# Substitutions in a minibinder against flavodoxin

Flavodoxin target: MNRIGIVFYSRSGTGRVVADRLAELTRWPVHEVRDAAPRIGLYGDLRCIVDSVFKRKPAFRYAGPSLDSYDHVVLITPVWLRSLAAPMRAFLDTERPLLPAYSVICVMSGYGGFRAVDDIATVTGARPRSILLLKQYDVLAGESDAALCRFKRQILTAGQASDWADPVLPAVD

Starting binder: MSIYDELRELINSGKSEKARAAAAALLEAFGEGDLFDLPKKKEKGPEEYYKKVLRAALEVFKKEDEE

Folding the sequences together gives this model.
């Protein structure tokens, strides 16, 4: 694994904080998936709910490089209603033919991140190599650095190992 | 009848599998605090804001159930 890129979606800014901090720790390039239409106010919250429960794939904007220009991609996404946030779902559905081996960071308000990871694996057709689940509260309190450092090491260590057919999911707890 | 009772009624008695699943997903996620990045601002209580959002979502689900 020589070239690693970060691709994130963030509605409220927490995912951007995570992406920026990981980039500071790693110097990996960062690219953003954006909503084509803003999700503001009551109607914005309603759109998040509707897109999530119906597994919709809303229009998005992405100006980063083709994902196959990287040997590994780190995806950063919020968890919406225990599932993958809809703009990232749309992005991954579109880009999956070009997605290399990847890892994920899920930002969650509760504990629904493991279900969101299953969602991601279904959309991409492959399991992520490494998984990090972060509570929004811990990120906003500036208390995520140790976890990000461990995640960085997991990715870099896996790149030194022999290629395997299936990545191993990290243990919970 | 509370919003939660209406969601449960749709879950139990809705005609559309899609509408029933949507209502169940919403009720479960709300009960566990896994909804999403809702505003944390406290105006007249965040509960009243959430009730408005849940009510709006329920109306969308009812419309789905009519199809």

The site on flavodoxin combined a largely hydrophobic helical face, from Leu42 to Phe54, with loops carrying Ser12, Leu81, Arg82 and Ser109 to Gly112. The binder laid its second and third helices against that face, while the loop joining them reached into the target's loops. All structures and binding effects here were computed, and would need confirming by experiment.

## Step 1: Glu32Val/Ala57Trp

Glu32Val/Ala57Trp was strongly disfavored relative to the starting design, and no reliable complex emerged. Valine could not keep the salt bridge to target Arg82, and tryptophan was probably too bulky where alanine had met target Ile49.

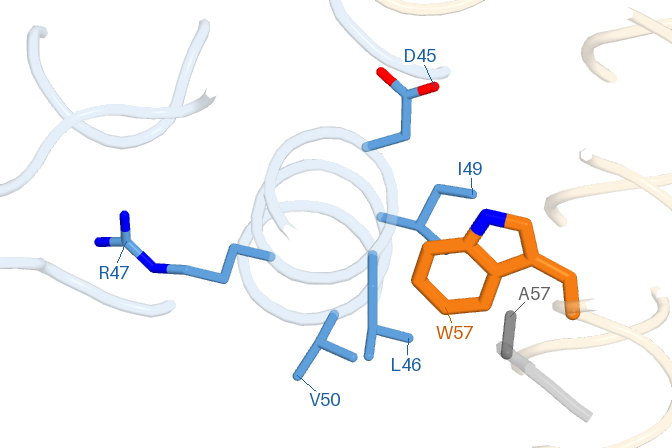
Ala57Trp beside target Leu46, Ile49 and Val50, with the old side chain gray, the new one orange and target residues blue. Only one of the repeated predictions is pictured each time, with dashes for its possible hydrogen bonds; the text counts only contacts that most of the models share.

## Step 2: Ala29Asp/Ala57Ile

Ala29Asp/Ala57Ile brought a large predicted loss and left the binder's placement uncertain. Binder Ala29 had rested on target Leu81 and Arg82. Burying a carboxylate there may have been costly, as may crowding target Ile49 with isoleucine.

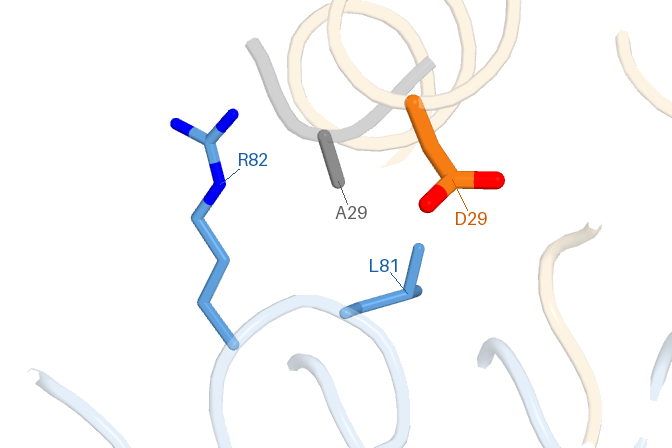
Ala29Asp beside target Leu81 and Arg82.

## Step 3: Lys18Ala/Val60Ala

The calculation disfavored Lys18Ala/Val60Ala. Binder residue 18 now only grazed target Phe54, and residue 60 let go of target Leu46 and Val50. The shorter side chains apparently covered too little of the hydrophobic face.

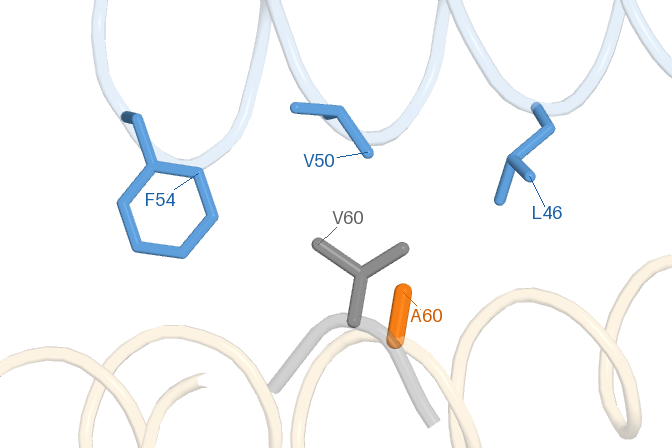
Val60Ala with target Leu46, Val50 and Phe54.

## Step 4: Lys18Leu/Ala29Trp

Lys18Leu/Ala29Trp was heavily disfavored, with no dependable pose. Leucine could plausibly suit target Phe54, so suspicion fell on fitting an indole against target Leu81, though neither substitution was tested alone.

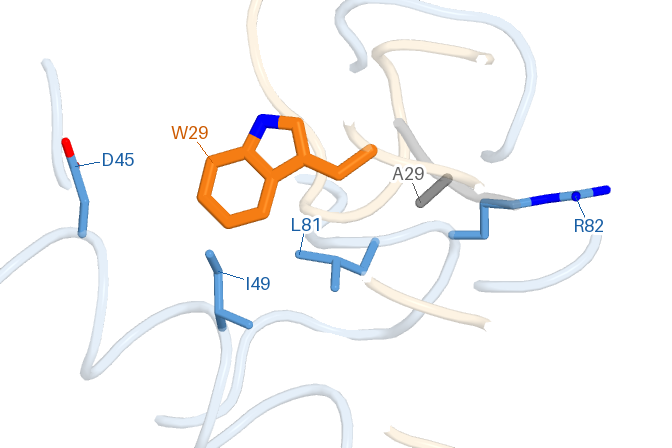
Ala29Trp, overlaid on the earlier pose, with target Ile49, Leu81 and Arg82.

## Step 5: Phe36Tyr/Val60Ala

A large predicted loss followed Phe36Tyr/Val60Ala, and the complex could not be modelled confidently. Phe36, in the binder's loop, had nestled among target Asp45, Cys48, Ile49, Trp80 and Leu81. An added hydroxyl may not have fitted that pocket, while Val60Ala again trimmed a hydrophobic contact.

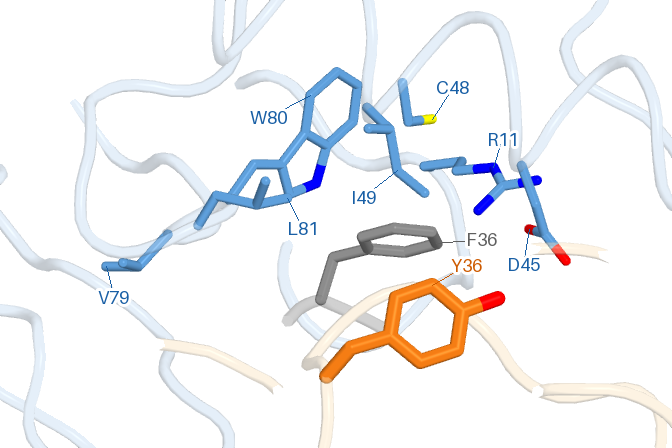
Phe36Tyr, overlaid on the earlier pose, among target Cys48, Ile49, Trp80 and Leu81.

## Step 6: Gly33Gln/Pro39Lys

Gly33Gln/Pro39Lys left the prediction essentially unchanged and was not kept. Neither new loop residue held a steady contact, and the backbone hydrogen bond from binder residue 33 to target Ser109 disappeared. The contacts did not explain this tolerance.

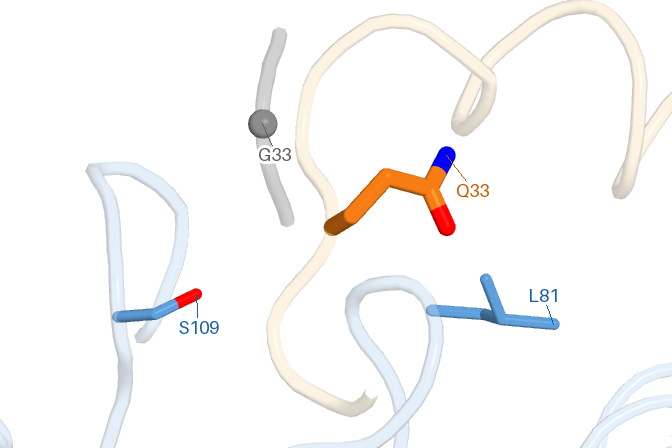
Gly33Gln near target Leu81 and Ser109.

## Step 7: Leu26Arg/Phe36Tyr

The calculation strongly disfavored Leu26Arg/Phe36Tyr and gave no trustworthy arrangement. Arginine put a charge where leucine had covered target Ile49. Tyrosine again accompanied a large predicted loss, which was suggestive without isolating it.

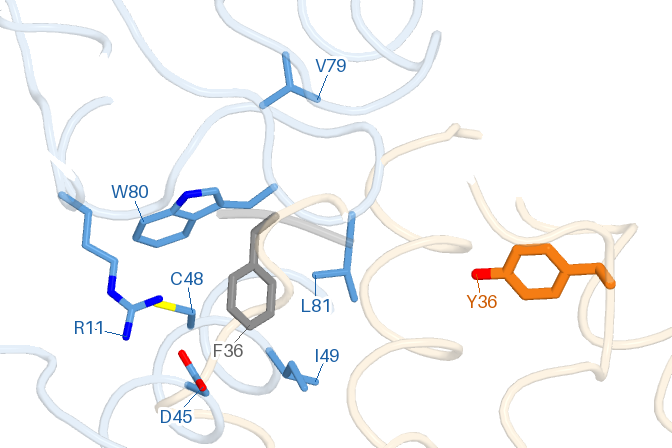
Phe36Tyr, superposed on the earlier pose, with target Asp45, Ile49 and Trp80.

## Step 8: Glu28Lys/Val53Ile

Glu28Lys/Val53Ile gave a predicted gain and became the running best. In the binder's third helix, Ile53 kept valine's contacts with target Leu42 and Asp45 and also reached Ile49. Binder Lys28 still lay against target Arg82, but exchanged salt bridges to Arg82 and Arg115 for a like charge near Arg82. The extra packing may have outweighed that cost, although the substitutions were not separated.

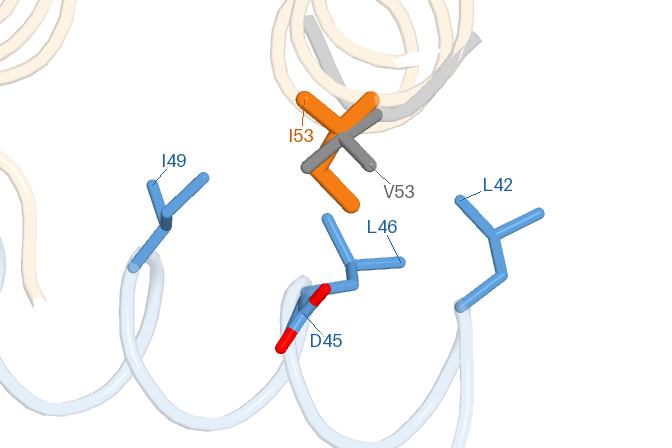
Val53Ile against target Leu42, Asp45, Leu46 and Ile49.

## Step 9: Lys18Glu/Lys40Pro

Lys18Glu/Lys40Pro was disfavored against the new running best. Glutamate still met target Phe54, and binder residue 40 had no steady partner before or after. Binder Phe36 and Asp37 lost packing on target Cys48 and Ser12, respectively, so proline may have distorted the loop.

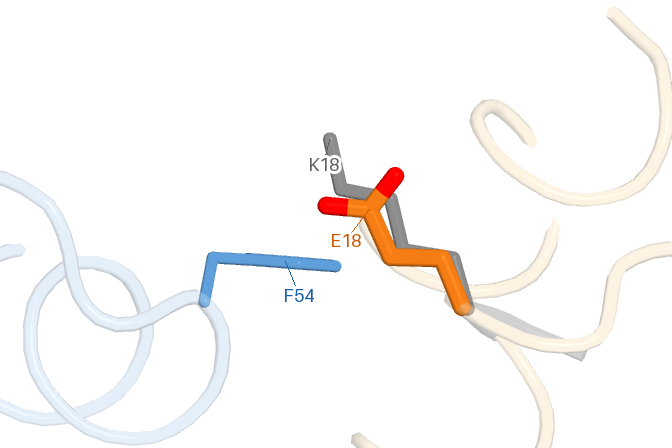
Lys18Glu beside target Phe54.

## Step 10: Phe30Tyr/Leu38Val

Phe30Tyr/Leu38Val was favored and joined Glu28Lys/Val53Ile in the running best. Neither ring at binder position 30 steadily touched the target. Residue 38 left target Asp45 and only brushed Ser109 and Gln136. Elsewhere, the backbone of binder Phe36 gained a hydrogen bond to target Ser109, and binder Tyr49 gained one to the backbone of target Leu42, although Phe36 lost its contact with target Leu81. The benefit was probably indirect, through a resettled loop.

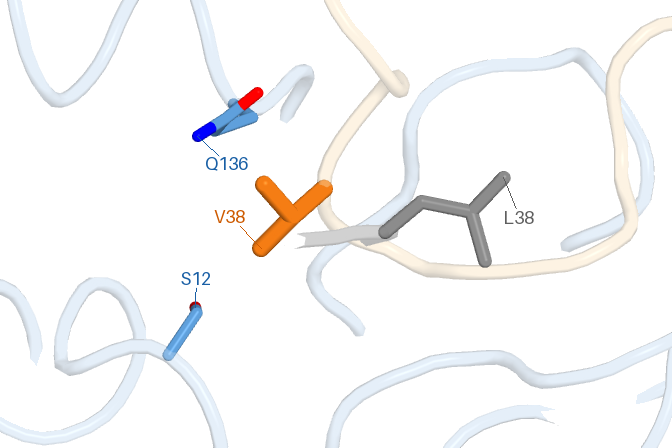
Leu38Val near target Ser12 and Gln136, with the old binder overlaid on the new pose.

## Step 11: Lys18Glu/Glu32Asn

Lys18Glu/Glu32Asn produced a predicted loss. Binder Glu18 scarcely reached target Phe54, and the shorter, neutral Asn32 gave up the salt bridge to target Arg82. Either change could have been responsible.

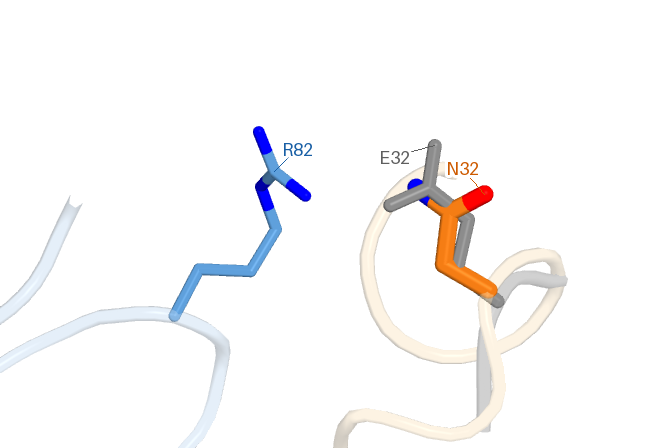
Glu32Asn beside target Arg82.

## Step 12: Gly33Thr/Glu64Val

Gly33Thr/Glu64Val was strongly disfavored. Valine maintained contact with target Phe54, but threonine lost glycine's backbone hydrogen bonds to target Ser109 and Gly110. Glutamine had been tolerated here earlier, so threonine's β-branching, or a loop grown more dependent on glycine, may have mattered. Glu64Val could not be ruled out.

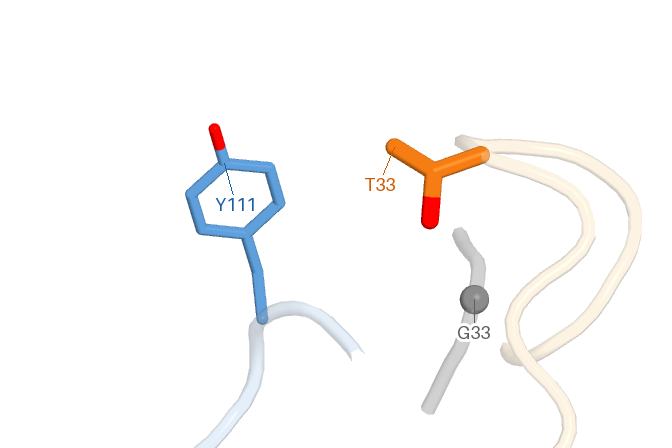
Gly33Thr near target Tyr111, with the old binder overlaid on the new pose.

## Step 13: Ala29Met/Ala56Val

With Ala29Met/Ala56Val came a large predicted loss and no convincing complex. The alanines had sat against target Leu81 and Leu46, respectively. Every larger residue tried at binder position 29 had now fared badly, suggesting a tight space, though each came with another substitution.

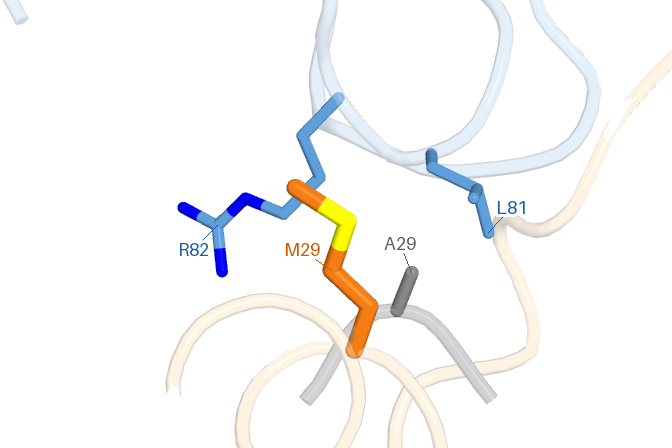
Ala29Met beside target Leu81 and Arg82.

## Step 14: Ala25Arg/Ala56Leu

The calculation was indifferent to Ala25Arg/Ala56Leu, and the running best stood. Arginine hydrogen-bonded to the backbone of target Val53 but approached the like charge of target Lys55, while leucine spanned target Leu42 and Leu46. Lost hydrogen bonds between the binder's loop and target Gly110 may have offset the added contacts.

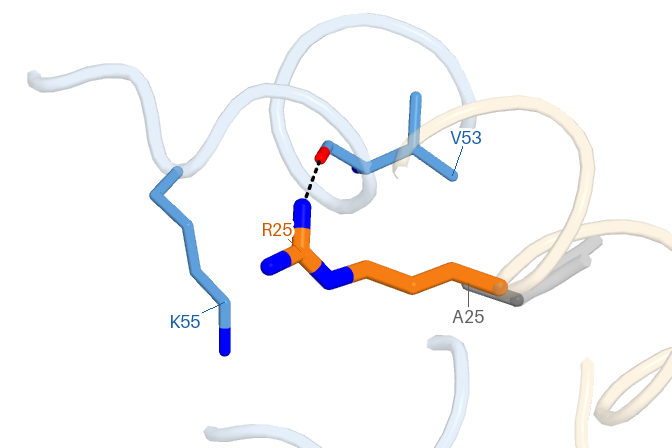
Ala25Arg with target Val53 and Lys55.

## Step 15: Ala25Gly/Lys40Arg

Ala25Gly/Lys40Arg was disfavored. Arginine found a new contact with target Leu140, and binder residue 25 stayed marginal to the interface. The contacts offered little explanation, but glycine may have destabilized the binder's second helix.

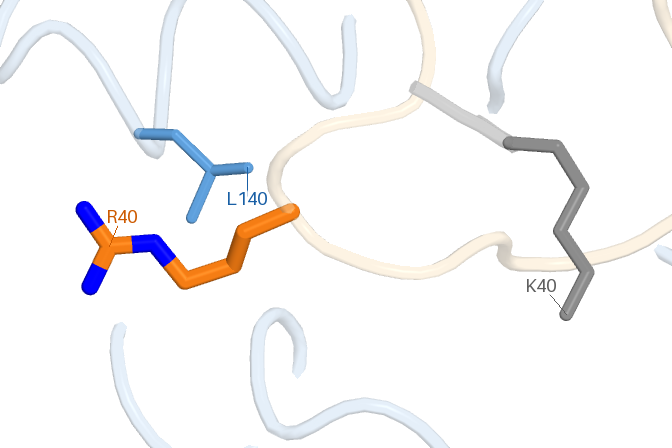
Lys40Arg near target Leu140, with the old binder overlaid on the new pose.

## Step 16: Asp37Arg/Tyr49Met

Asp37Arg/Tyr49Met led to a large predicted loss. Aspartate had hydrogen-bonded to target Ser12, whereas arginine formed a salt bridge with target Asp45 and came near the positive charge of target Arg11. Methionine lost tyrosine's hydrogen bonds to target Leu42 and Asp45. The new ion pair seemed a poor replacement for those directional interactions.

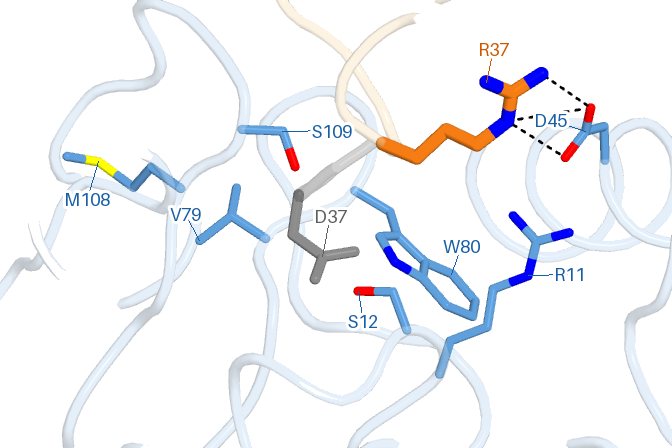
Asp37Arg among target Arg11, Ser12 and Asp45.

## Step 17: Asp34Ala/Phe61Gln

Asp34Ala/Phe61Gln was heavily disfavored, and the binder could not be placed reliably. Alanine removed the carboxylate that had hydrogen-bonded to the target backbone from Gly110 to Gly112. Glutamine replaced the ring covering target Val53 and Phe54 with a polar group. Both plausibly contributed.

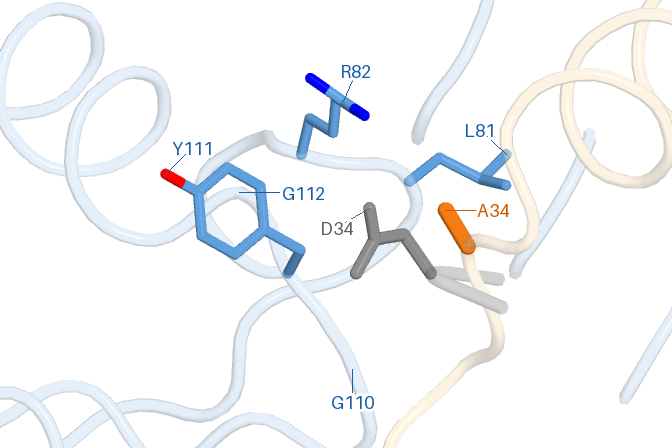
Asp34Ala with target Leu81, Arg82 and Gly110 to Gly112.

## The final design

The best design overall came from step 10 and carried Glu28Lys/Phe30Tyr/Leu38Val/Val53Ile. It showed a large predicted gain over the start, with a confidently modelled interface.

Final binder: MSIYDELRELINSGKSEKARAAAAALLKAYGEGDLFDVPKKKEKGPEEYYKKILRAALEVFKKEDEE

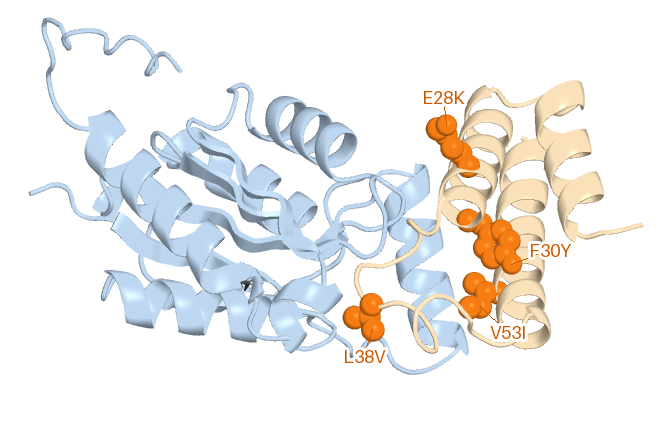
The final complex, with the target pale blue, the binder pale orange and the substituted side chains as orange spheres.

## What the predictions favored

Along the target's helical face, the predictions favored hydrophobic cover from binder Leu26, Ile53, Val60 and Phe61, with the long Lys18 side chain on target Phe54 and binder Tyr49 supplying hydrogen bonds. Alanine appeared to suit binder positions 29 and 57, whereas positions 25 and 56 together accepted arginine and leucine without gain.

At the target's loops, the favored binder used Glu32 to pair with target Arg82, Gly33 and Asp34 to engage the target backbone, Asp37 to meet target Ser12, and Phe36 to fill the pocket beside target Cys48 and Ile49.

The calculations argued against bulk at binder positions 29 and 57, tyrosine at 36, threonine at 33, shortened or polar replacements for the hydrophobic cover, and removing the acids at 32, 34 and 37. Because all substitutions came in pairs, each of these preferences remained an inference.